An antibody Fv against a DUF4287 domain-containing protein

A methionine on one helix of the target offers a flexible, nonpolar side chain, and three residues of the starting antibody gather around it. Nearby lie aromatic rings, a histidine and several charged groups. The target is a DUF4287 domain-containing protein from the Bacteroidota/Chlorobiota group. All structures and changes in binding described here come from computation, not experiment.

Target sequence: MSFQAYLDNIKAKTGKTPEDFQKLAEAKGLLEKGALKPTTKAGDIVQWLKEDFELGHGHAMAIYAWFKGKRE

Starting design: VH: QVQLVQSGAEVKKPGASVKVSCKASGYTFTSYAIHWVRQAPGQGLEWMGNIWPGINYINYAEKFKNRVTMTRDTSISTAYMELSRLRSDDTAVYYCARWDKNLGLDYWGQGTLVTVSS VL: DIVMTQSPLSLPVTPGEPASISCRSSQNLANLFGKIYLEWYLQKPGQSPQLLIYKVSNRFSGVPDRFSGSGSGTDFTLKISRVEAEDVGVYYCFQNDYPDNTFGQGTKVEIK

The two are predicted to dock like this:
Amino acid sequence: MSFQAYLDNIKAKTGKTPEDFQKLAEAKGLLEKGALKPTTKAGDIVQWLKEDFELGHGHAMAIYAWFKGKRE
Amino acid sequence: QVQLVQSGAEVKKPGASVKVSCKASGYTFTSYAIHWVRQAPGQGLEWMGNIWPGINYINYAEKFKNRVTMTRDTSISTAYMELSRLRSDDTAVYYCARWDKNLGLDYWGQGTLVTVSS
Amino acid sequence: DIVMTQSPLSLPVTPGEPASISCRSSQNLANLFGKIYLEWYLQKPGQSPQLLIYKVSNRFSGVPDRFSGSGSGTDFTLKISRVEAEDVGVYYCFQNDYPDNTFGQGTKVEIK
Repeated sequence: MSFQAYLDNIKAKTGKTPEDFQKLAEAKGLLEKGALKPTTKAGDIVQWLKEDFELGHGHAMAIYAWFKGKRE
Repeated sequence: QVQLVQSGAEVKKPGASVKVSCKASGYTFTSYAIHWVRQAPGQGLEWMGNIWPGINYINYAEKFKNRVTMTRDTSISTAYMELSRLRSDDTAVYYCARWDKNLGLDYWGQGTLVTVSS
Repeated sequence: DIVMTQSPLSLPVTPGEPASISCRSSQNLANLFGKIYLEWYLQKPGQSPQLLIYKVSNRFSGVPDRFSGSGSGTDFTLKISRVEAEDVGVYYCFQNDYPDNTFGQGTKVEIK
């Protein structure tokens, strides 16, 4: 499964793009100016996405990777 | 019967590259990260980076990021670590280990000795 | 980067006596949900490392109950209630919930 396929499946399930999650993460204080804060742990992102959007661990990691700069 | 089997020992000259393989079996390869950890003779464990094979997402330790490449081939459930521009202080045993989200590094390969001699 | 500092680095022990190993992180390891991804590994002579403790205090399958982990925030401890000859080796703490993952320097436990 490609990285884009993970993102497509996330949009199909949640109705949200990585950019939508970025806005939500910024509102929660996890990102600053579009980047992870130095204090933000992978577990902060992954657990938030699992609890609030019911994403599996692999899909949550895809959003985390996008926050870290992965685009393709 | 999770198993990680690494490629055999290698002897290299300074300036060369080495590519170590780690073949996984007994589990779904794309569902777990693979970490690379090395240990110089008489020294502690040193984290080099990891790869998430399902999304092909790689994190390199800062110390190695300019010399290491981590790749995988999902069709044969194999991860690779390539270290370039070798120096004598790269002489070490190189381990791969599987990361389980609930446990940590629960299965380790047998290690691959890389000797860099001038 | 997060620095993991172990003490002592060398721990000679008489068989049957307790042993205690400290691991301190340069930053609080608790995430926003209170979870801490702090693990302990043992490397016996001539072997690959093996997982002992995960999430601070949980014993991995097959690990004897004489091993226990504890701690929070920045300070973590591995205890062996009665050291046995098979417990010799180097013990490492490891954090894996930051962008970079970090081992402590190791604590060599040996029979004196």

Antibody positions carry the prefix H: or L: for the heavy or light chain and are numbered sequentially along each chain. Residues without a prefix belong to the target. Each design is built on the running best and compared with it, beginning with the starting design.

The first design changes L to F at position L:29, in CDR-L1, where leucine grazes target K41. It is predicted to bind far worse. No reliable placement on the target emerges. Since leucine contributes little contact, the larger ring may disturb the loop itself.

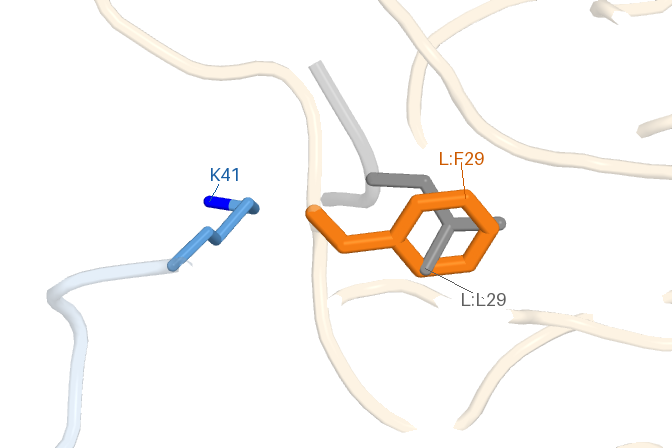
The edit L to F at position L:29 is overlaid on the earlier pose near K41, with the old side chain gray, the new one orange and the target blue. Each close-up shows one of several predicted models, with close polar atoms joined by dashes; the description keeps to bonds found in a majority of the models.

The second design combines L to G at position L:29 with F to E at position L:33. The leucine brushes K41, while the phenylalanine lies against D44, Q47, W48 and E51. The pair underperforms badly in silico, and its binding geometry is uncertain. Glycine may loosen the loop, and glutamate may be repelled by the two target acids, but their effects cannot be separated.

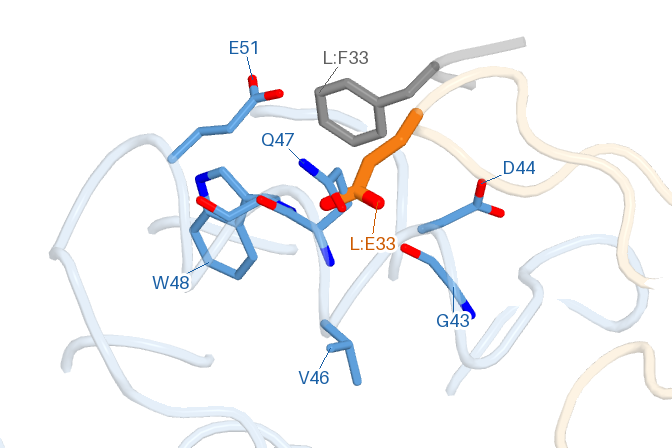
The edit F to E at position L:33 is overlaid on the earlier pose beside target D44, Q47, W48 and E51.

Next come L to I at position L:29 and N to R at position L:31. Both original residues lightly touch K41, and the asparagine also skims G43 and D44. Predicted binding falls sharply. New contacts cannot be assigned with confidence, though altered branching within the loop or a long cation near K41 could be responsible.

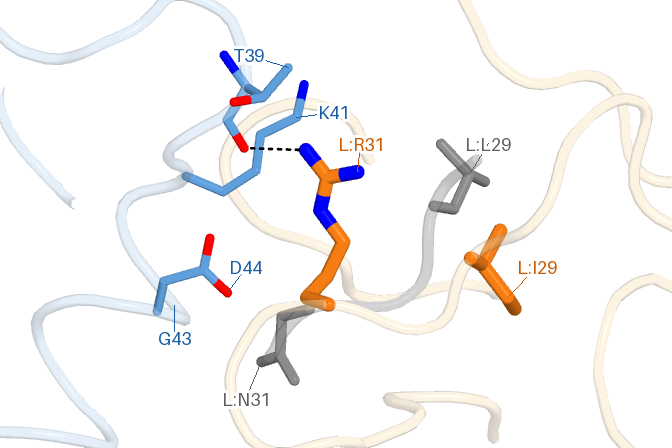
The edits N to R at position L:31 and L to I at position L:29 appear with target T39, K41, G43 and D44.

Another design changes only N to K at position L:31, at the edge of K41, G43 and D44. This greatly diminishes predicted binding and leaves no dependable model of the complex. Lysine's length or charge may be unsuitable here.

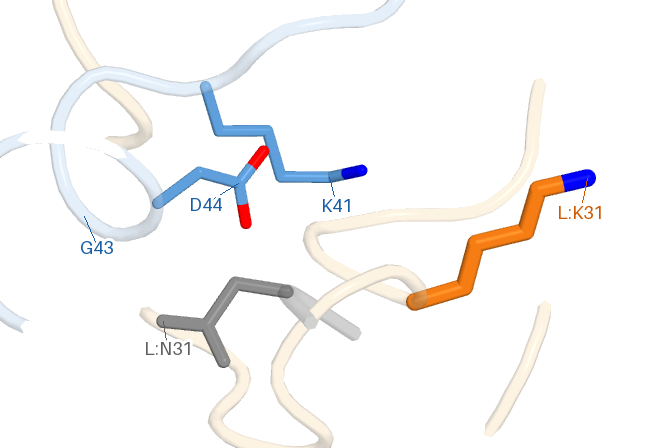
The edit N to K at position L:31 is superimposed on the earlier pose near target K41, G43 and D44.

The edit N to L at position L:31 puts an uncharged side chain beside the same three residues. It too is predicted to bind far worse, with no settled placement. Charge alone therefore cannot explain the results at this position, and asparagine's small polar amide may help shape the loop.

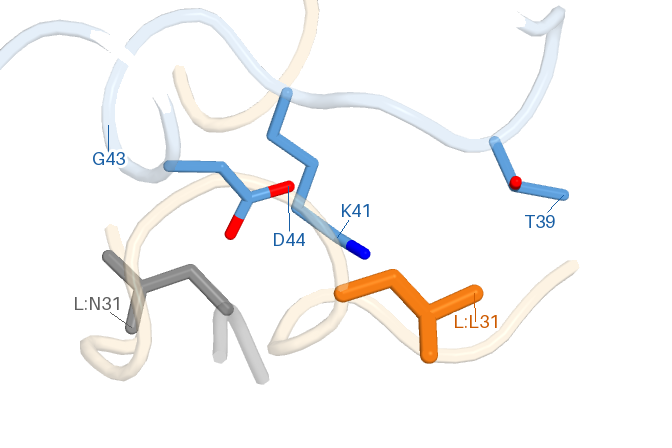
The edit N to L at position L:31 is overlaid on the earlier pose with target T39, K41, G43 and D44.

In CDR-L3, D to V at position L:97 replaces an aspartate that rests on K41 and hydrogen-bonds to the backbone of A42 and G43. The design strongly underperforms in silico. Its contacts are uncertain, but valine has no side-chain oxygen to accept a hydrogen bond, a plausible cost where the target's backbone enters a helix.

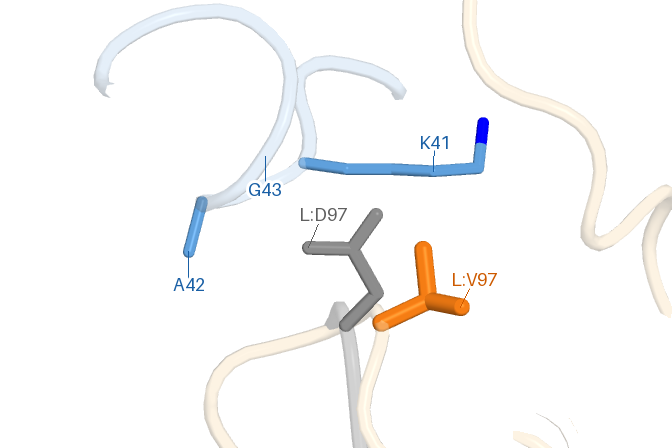
The edit D to V at position L:97 is superimposed on the earlier pose beside target K41, A42 and G43.

In CDR-H2, W to L at position H:52 accompanies N to Q at position H:56. The tryptophan covers target H57 and M61, and the asparagine has a backbone hydrogen bond with K70. Predicted binding is much worse, so the starting design remains the running best. No trustworthy pose results. Loss of the aromatic surface could matter, as could the longer amide.

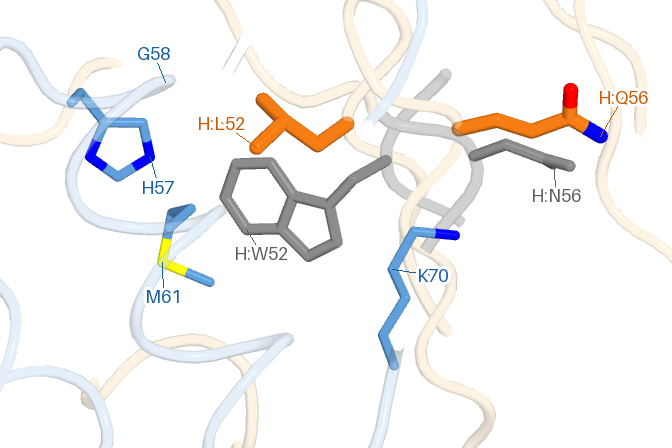
The edits W to L at position H:52 and N to Q at position H:56 appear with target H57, G58, M61 and K70.

The next design changes P to I at position L:99, in CDR-L3, where proline only skirts T40, Y64 and K68. It is predicted to bind far better and becomes the running best. Isoleucine settles against Y64, and neighboring contacts shift. The backbone hydrogen bond with K41 passes from L:A30 to L:N28, L:N31 closes on G43, and H:Y57 loses contact with K68. Better nonpolar packing and release from proline's backbone constraint may both contribute.

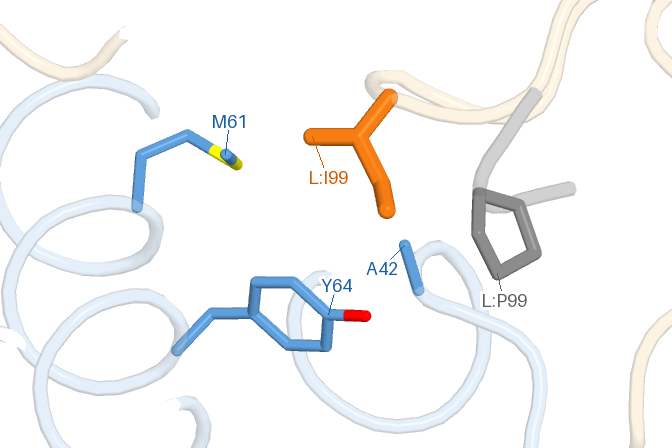
The edit P to I at position L:99 is shown near target A42, M61 and Y64, with the old binder overlaid on the new pose.

The edit F to Y at position L:33 adds a hydroxyl to a ring that now contacts Q47, W48 and E51. Predicted binding is essentially unchanged, and the edit is not kept. Tyrosine has the same partners, suggesting that its hydroxyl adds little.

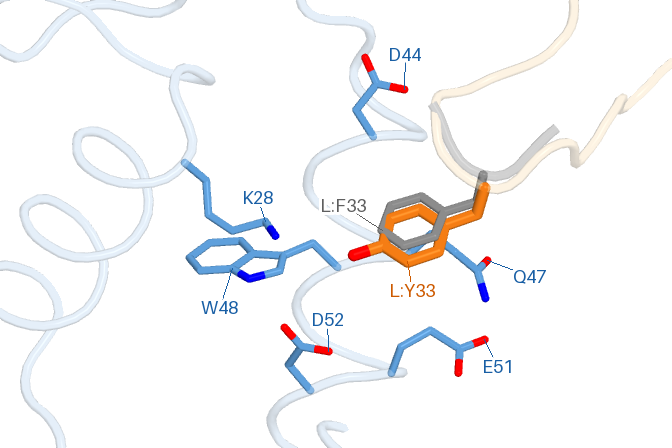
The edit F to Y at position L:33 is shown among target D44, Q47, W48 and E51.

In CDR-H2, Y to F at position H:57 removes the hydroxyl from a ring lying on M61, A65 and K70. This design outperforms the running best in silico and replaces it. Phenylalanine retains those contacts and adds Y64 and K68, while L:I99 also reaches K68. The less polar ring probably fits more closely along the helix.

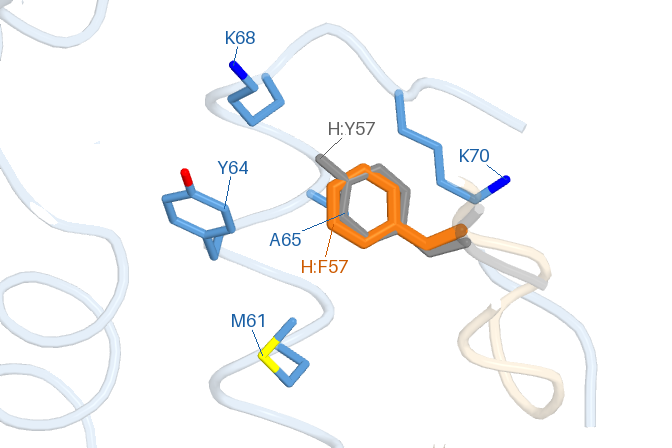
The edit Y to F at position H:57 is shown against target M61, Y64, A65, K68 and K70.

A further design changes F to K at position H:57, replacing the ring that spans M61, Y64, A65, K68 and K70. It is predicted to bind much worse, and phenylalanine stays. The bound arrangement is unresolved, but lysine would sacrifice flat packing surface and bring positive charge near two target lysines.

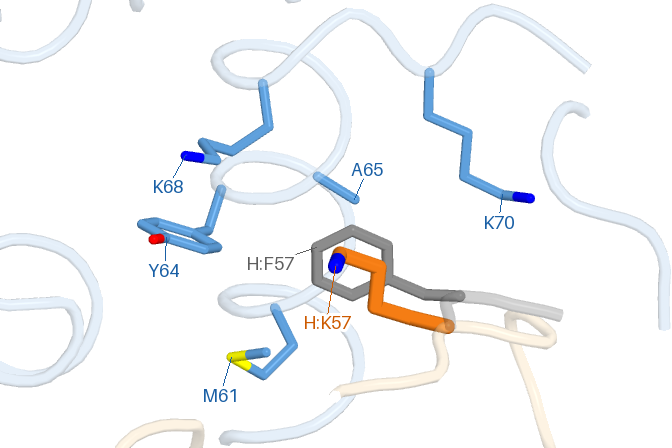
The edit F to K at position H:57 appears with target M61, Y64, A65, K68 and K70.

The next design pairs W to Y at position H:52 with K to E at position H:101, in CDR-H3. The tryptophan rests on M61 and the lysine on target H57. Together the edits are predicted to boost binding, and both enter the running best. Tyrosine keeps the M61 contact. Glutamate forms a salt bridge with K50 and both touches and hydrogen-bonds to target H57, which H:W99 no longer contacts. Charge complementarity is a likely explanation, although neither edit is tested alone.

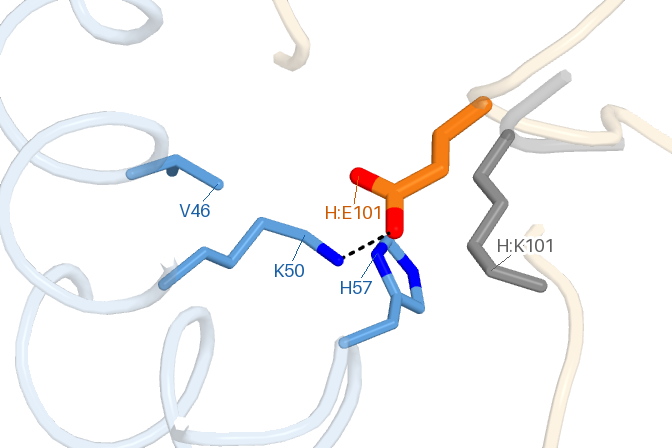
The edit K to E at position H:101 is shown with target V46, K50 and H57.

Another pair is I to L at position H:55 and L to D at position L:32. The isoleucine nestles among F3, Y6, M61 and A62 and has a backbone hydrogen bond with K70, while the leucine meets D44 through packing and a backbone hydrogen bond. The design performs about equally in silico and is set aside. These contacts persist, and L:Y98 gains a hydrogen bond to Q47, which might offset placing aspartate near the like-charged D44.

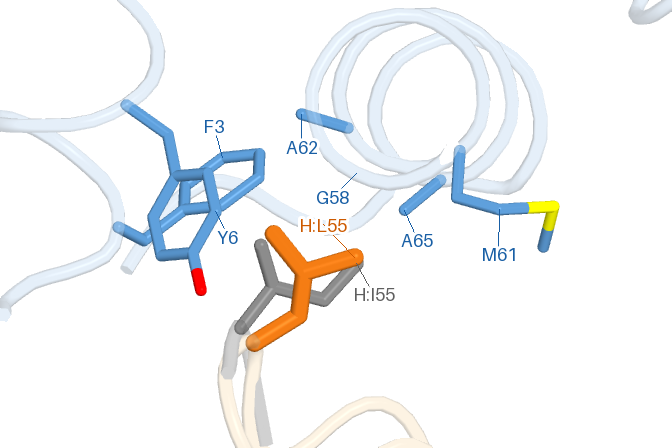
The edit I to L at position H:55 appears among target F3, Y6, M61 and A62.

In CDR-L1, Y to F at position L:37 alters a residue in glancing contact with Q47. Predicted binding holds level, and tyrosine is retained. Phenylalanine is just as peripheral, so the hydroxyl seems unimportant.

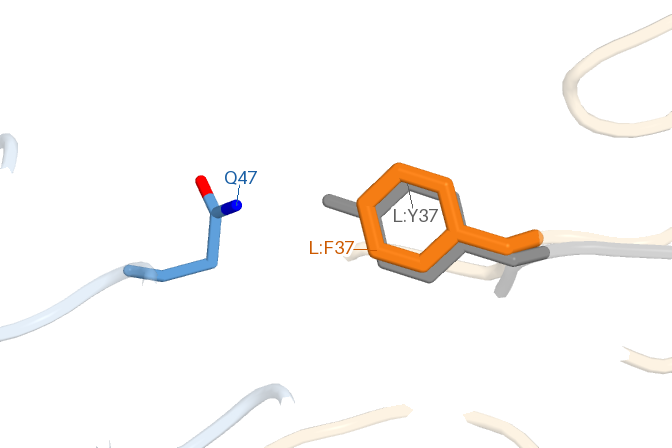
The edit Y to F at position L:37 is shown beside target Q47.

The edit L to N at position L:32 replaces the leucine lying against D44. It makes no appreciable difference in silico and is not carried forward. The packing and backbone hydrogen bond survive, probably because neither requires a particular side chain. L:K35 and L:Y98 gain hydrogen bonds to Q47, without evident benefit.

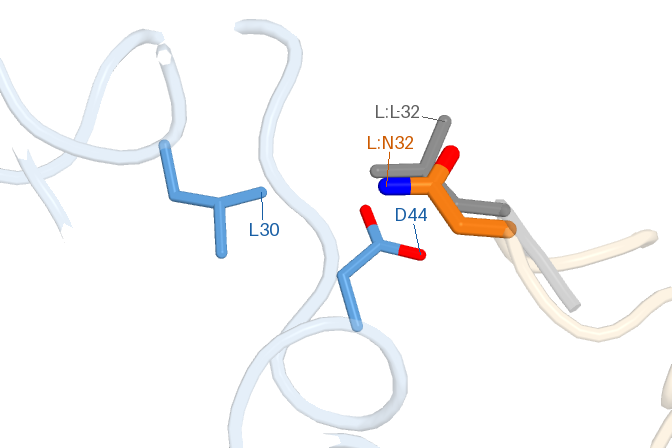
The edit L to N at position L:32 appears with target L30 and D44.

With F to M at position L:33, a flexible chain replaces the ring touching D44, Q47, W48 and E51. The design is predicted to bind about as well, and the running best stands. Methionine keeps only Q47, but a salt bridge from L:K35 to E51 and a hydrogen bond from L:Y98 to Q47 may compensate.

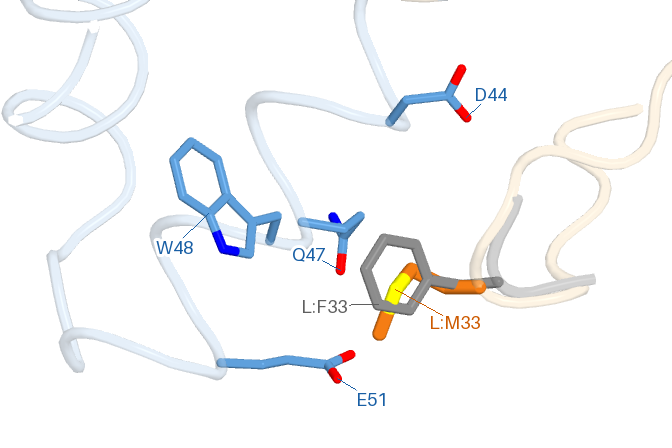
The edit F to M at position L:33 is shown near target D44, Q47, W48 and E51.

Made alone, I to L at position H:55 moves a methyl branch within the patch of F3, Y6, M61 and A62. Predicted binding scarcely changes, and isoleucine remains. Leucine preserves this packing and the backbone hydrogen bond with K70, suggesting that the patch accepts either shape.

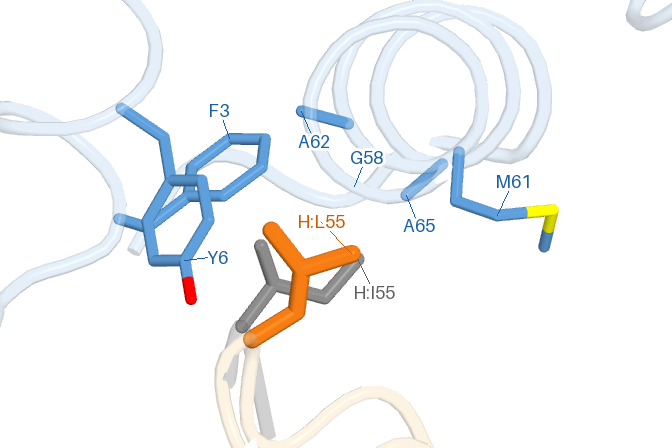
The single edit I to L at position H:55 is shown with target F3, Y6, G58, M61, A62 and A65.

The best design overall carries P to I at position L:99, Y to F at position H:57, W to Y at position H:52 and K to E at position H:101. It is predicted to bind far better than the starting design, and its interface is modelled with confidence.

Final design: VH: QVQLVQSGAEVKKPGASVKVSCKASGYTFTSYAIHWVRQAPGQGLEWMGNIYPGINFINYAEKFKNRVTMTRDTSISTAYMELSRLRSDDTAVYYCARWDENLGLDYWGQGTLVTVSS VL: DIVMTQSPLSLPVTPGEPASISCRSSQNLANLFGKIYLEWYLQKPGQSPQLLIYKVSNRFSGVPDRFSGSGSGTDFTLKISRVEAEDVGVYYCFQNDYIDNTFGQGTKVEIK

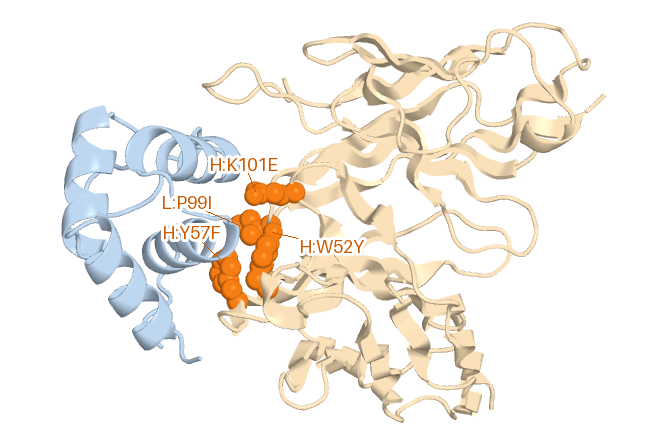
The final complex shows the target in pale blue and the binder in pale orange, with side chains that differ from the start as orange spheres.

Against this target, the predictions favor nonpolar cover for the helix bearing M61 and Y64: isoleucine at L:99, phenylalanine at H:57, isoleucine or leucine at H:55, and probably an aromatic ring at H:52. L:Y98 also packs broadly here, though it is never varied. Acidic side chains are favored where they have partners, with aspartate at L:97 facing the backbone of A42 and G43, and glutamate at H:101, tested only alongside tyrosine at H:52, facing target K50 and H57.

In CDR-L1 the predictions favor keeping L:L29 and L:N31, despite their sparse initial contacts. They tolerate polar replacements at L:32, tyrosine or methionine at L:33, and phenylalanine at L:37. They disfavor a bulky ring at L:29, lysine or leucine at L:31, valine in place of the hydrogen-bonding aspartate at L:97, and lysine at H:57, beside the target's own K68 and K70.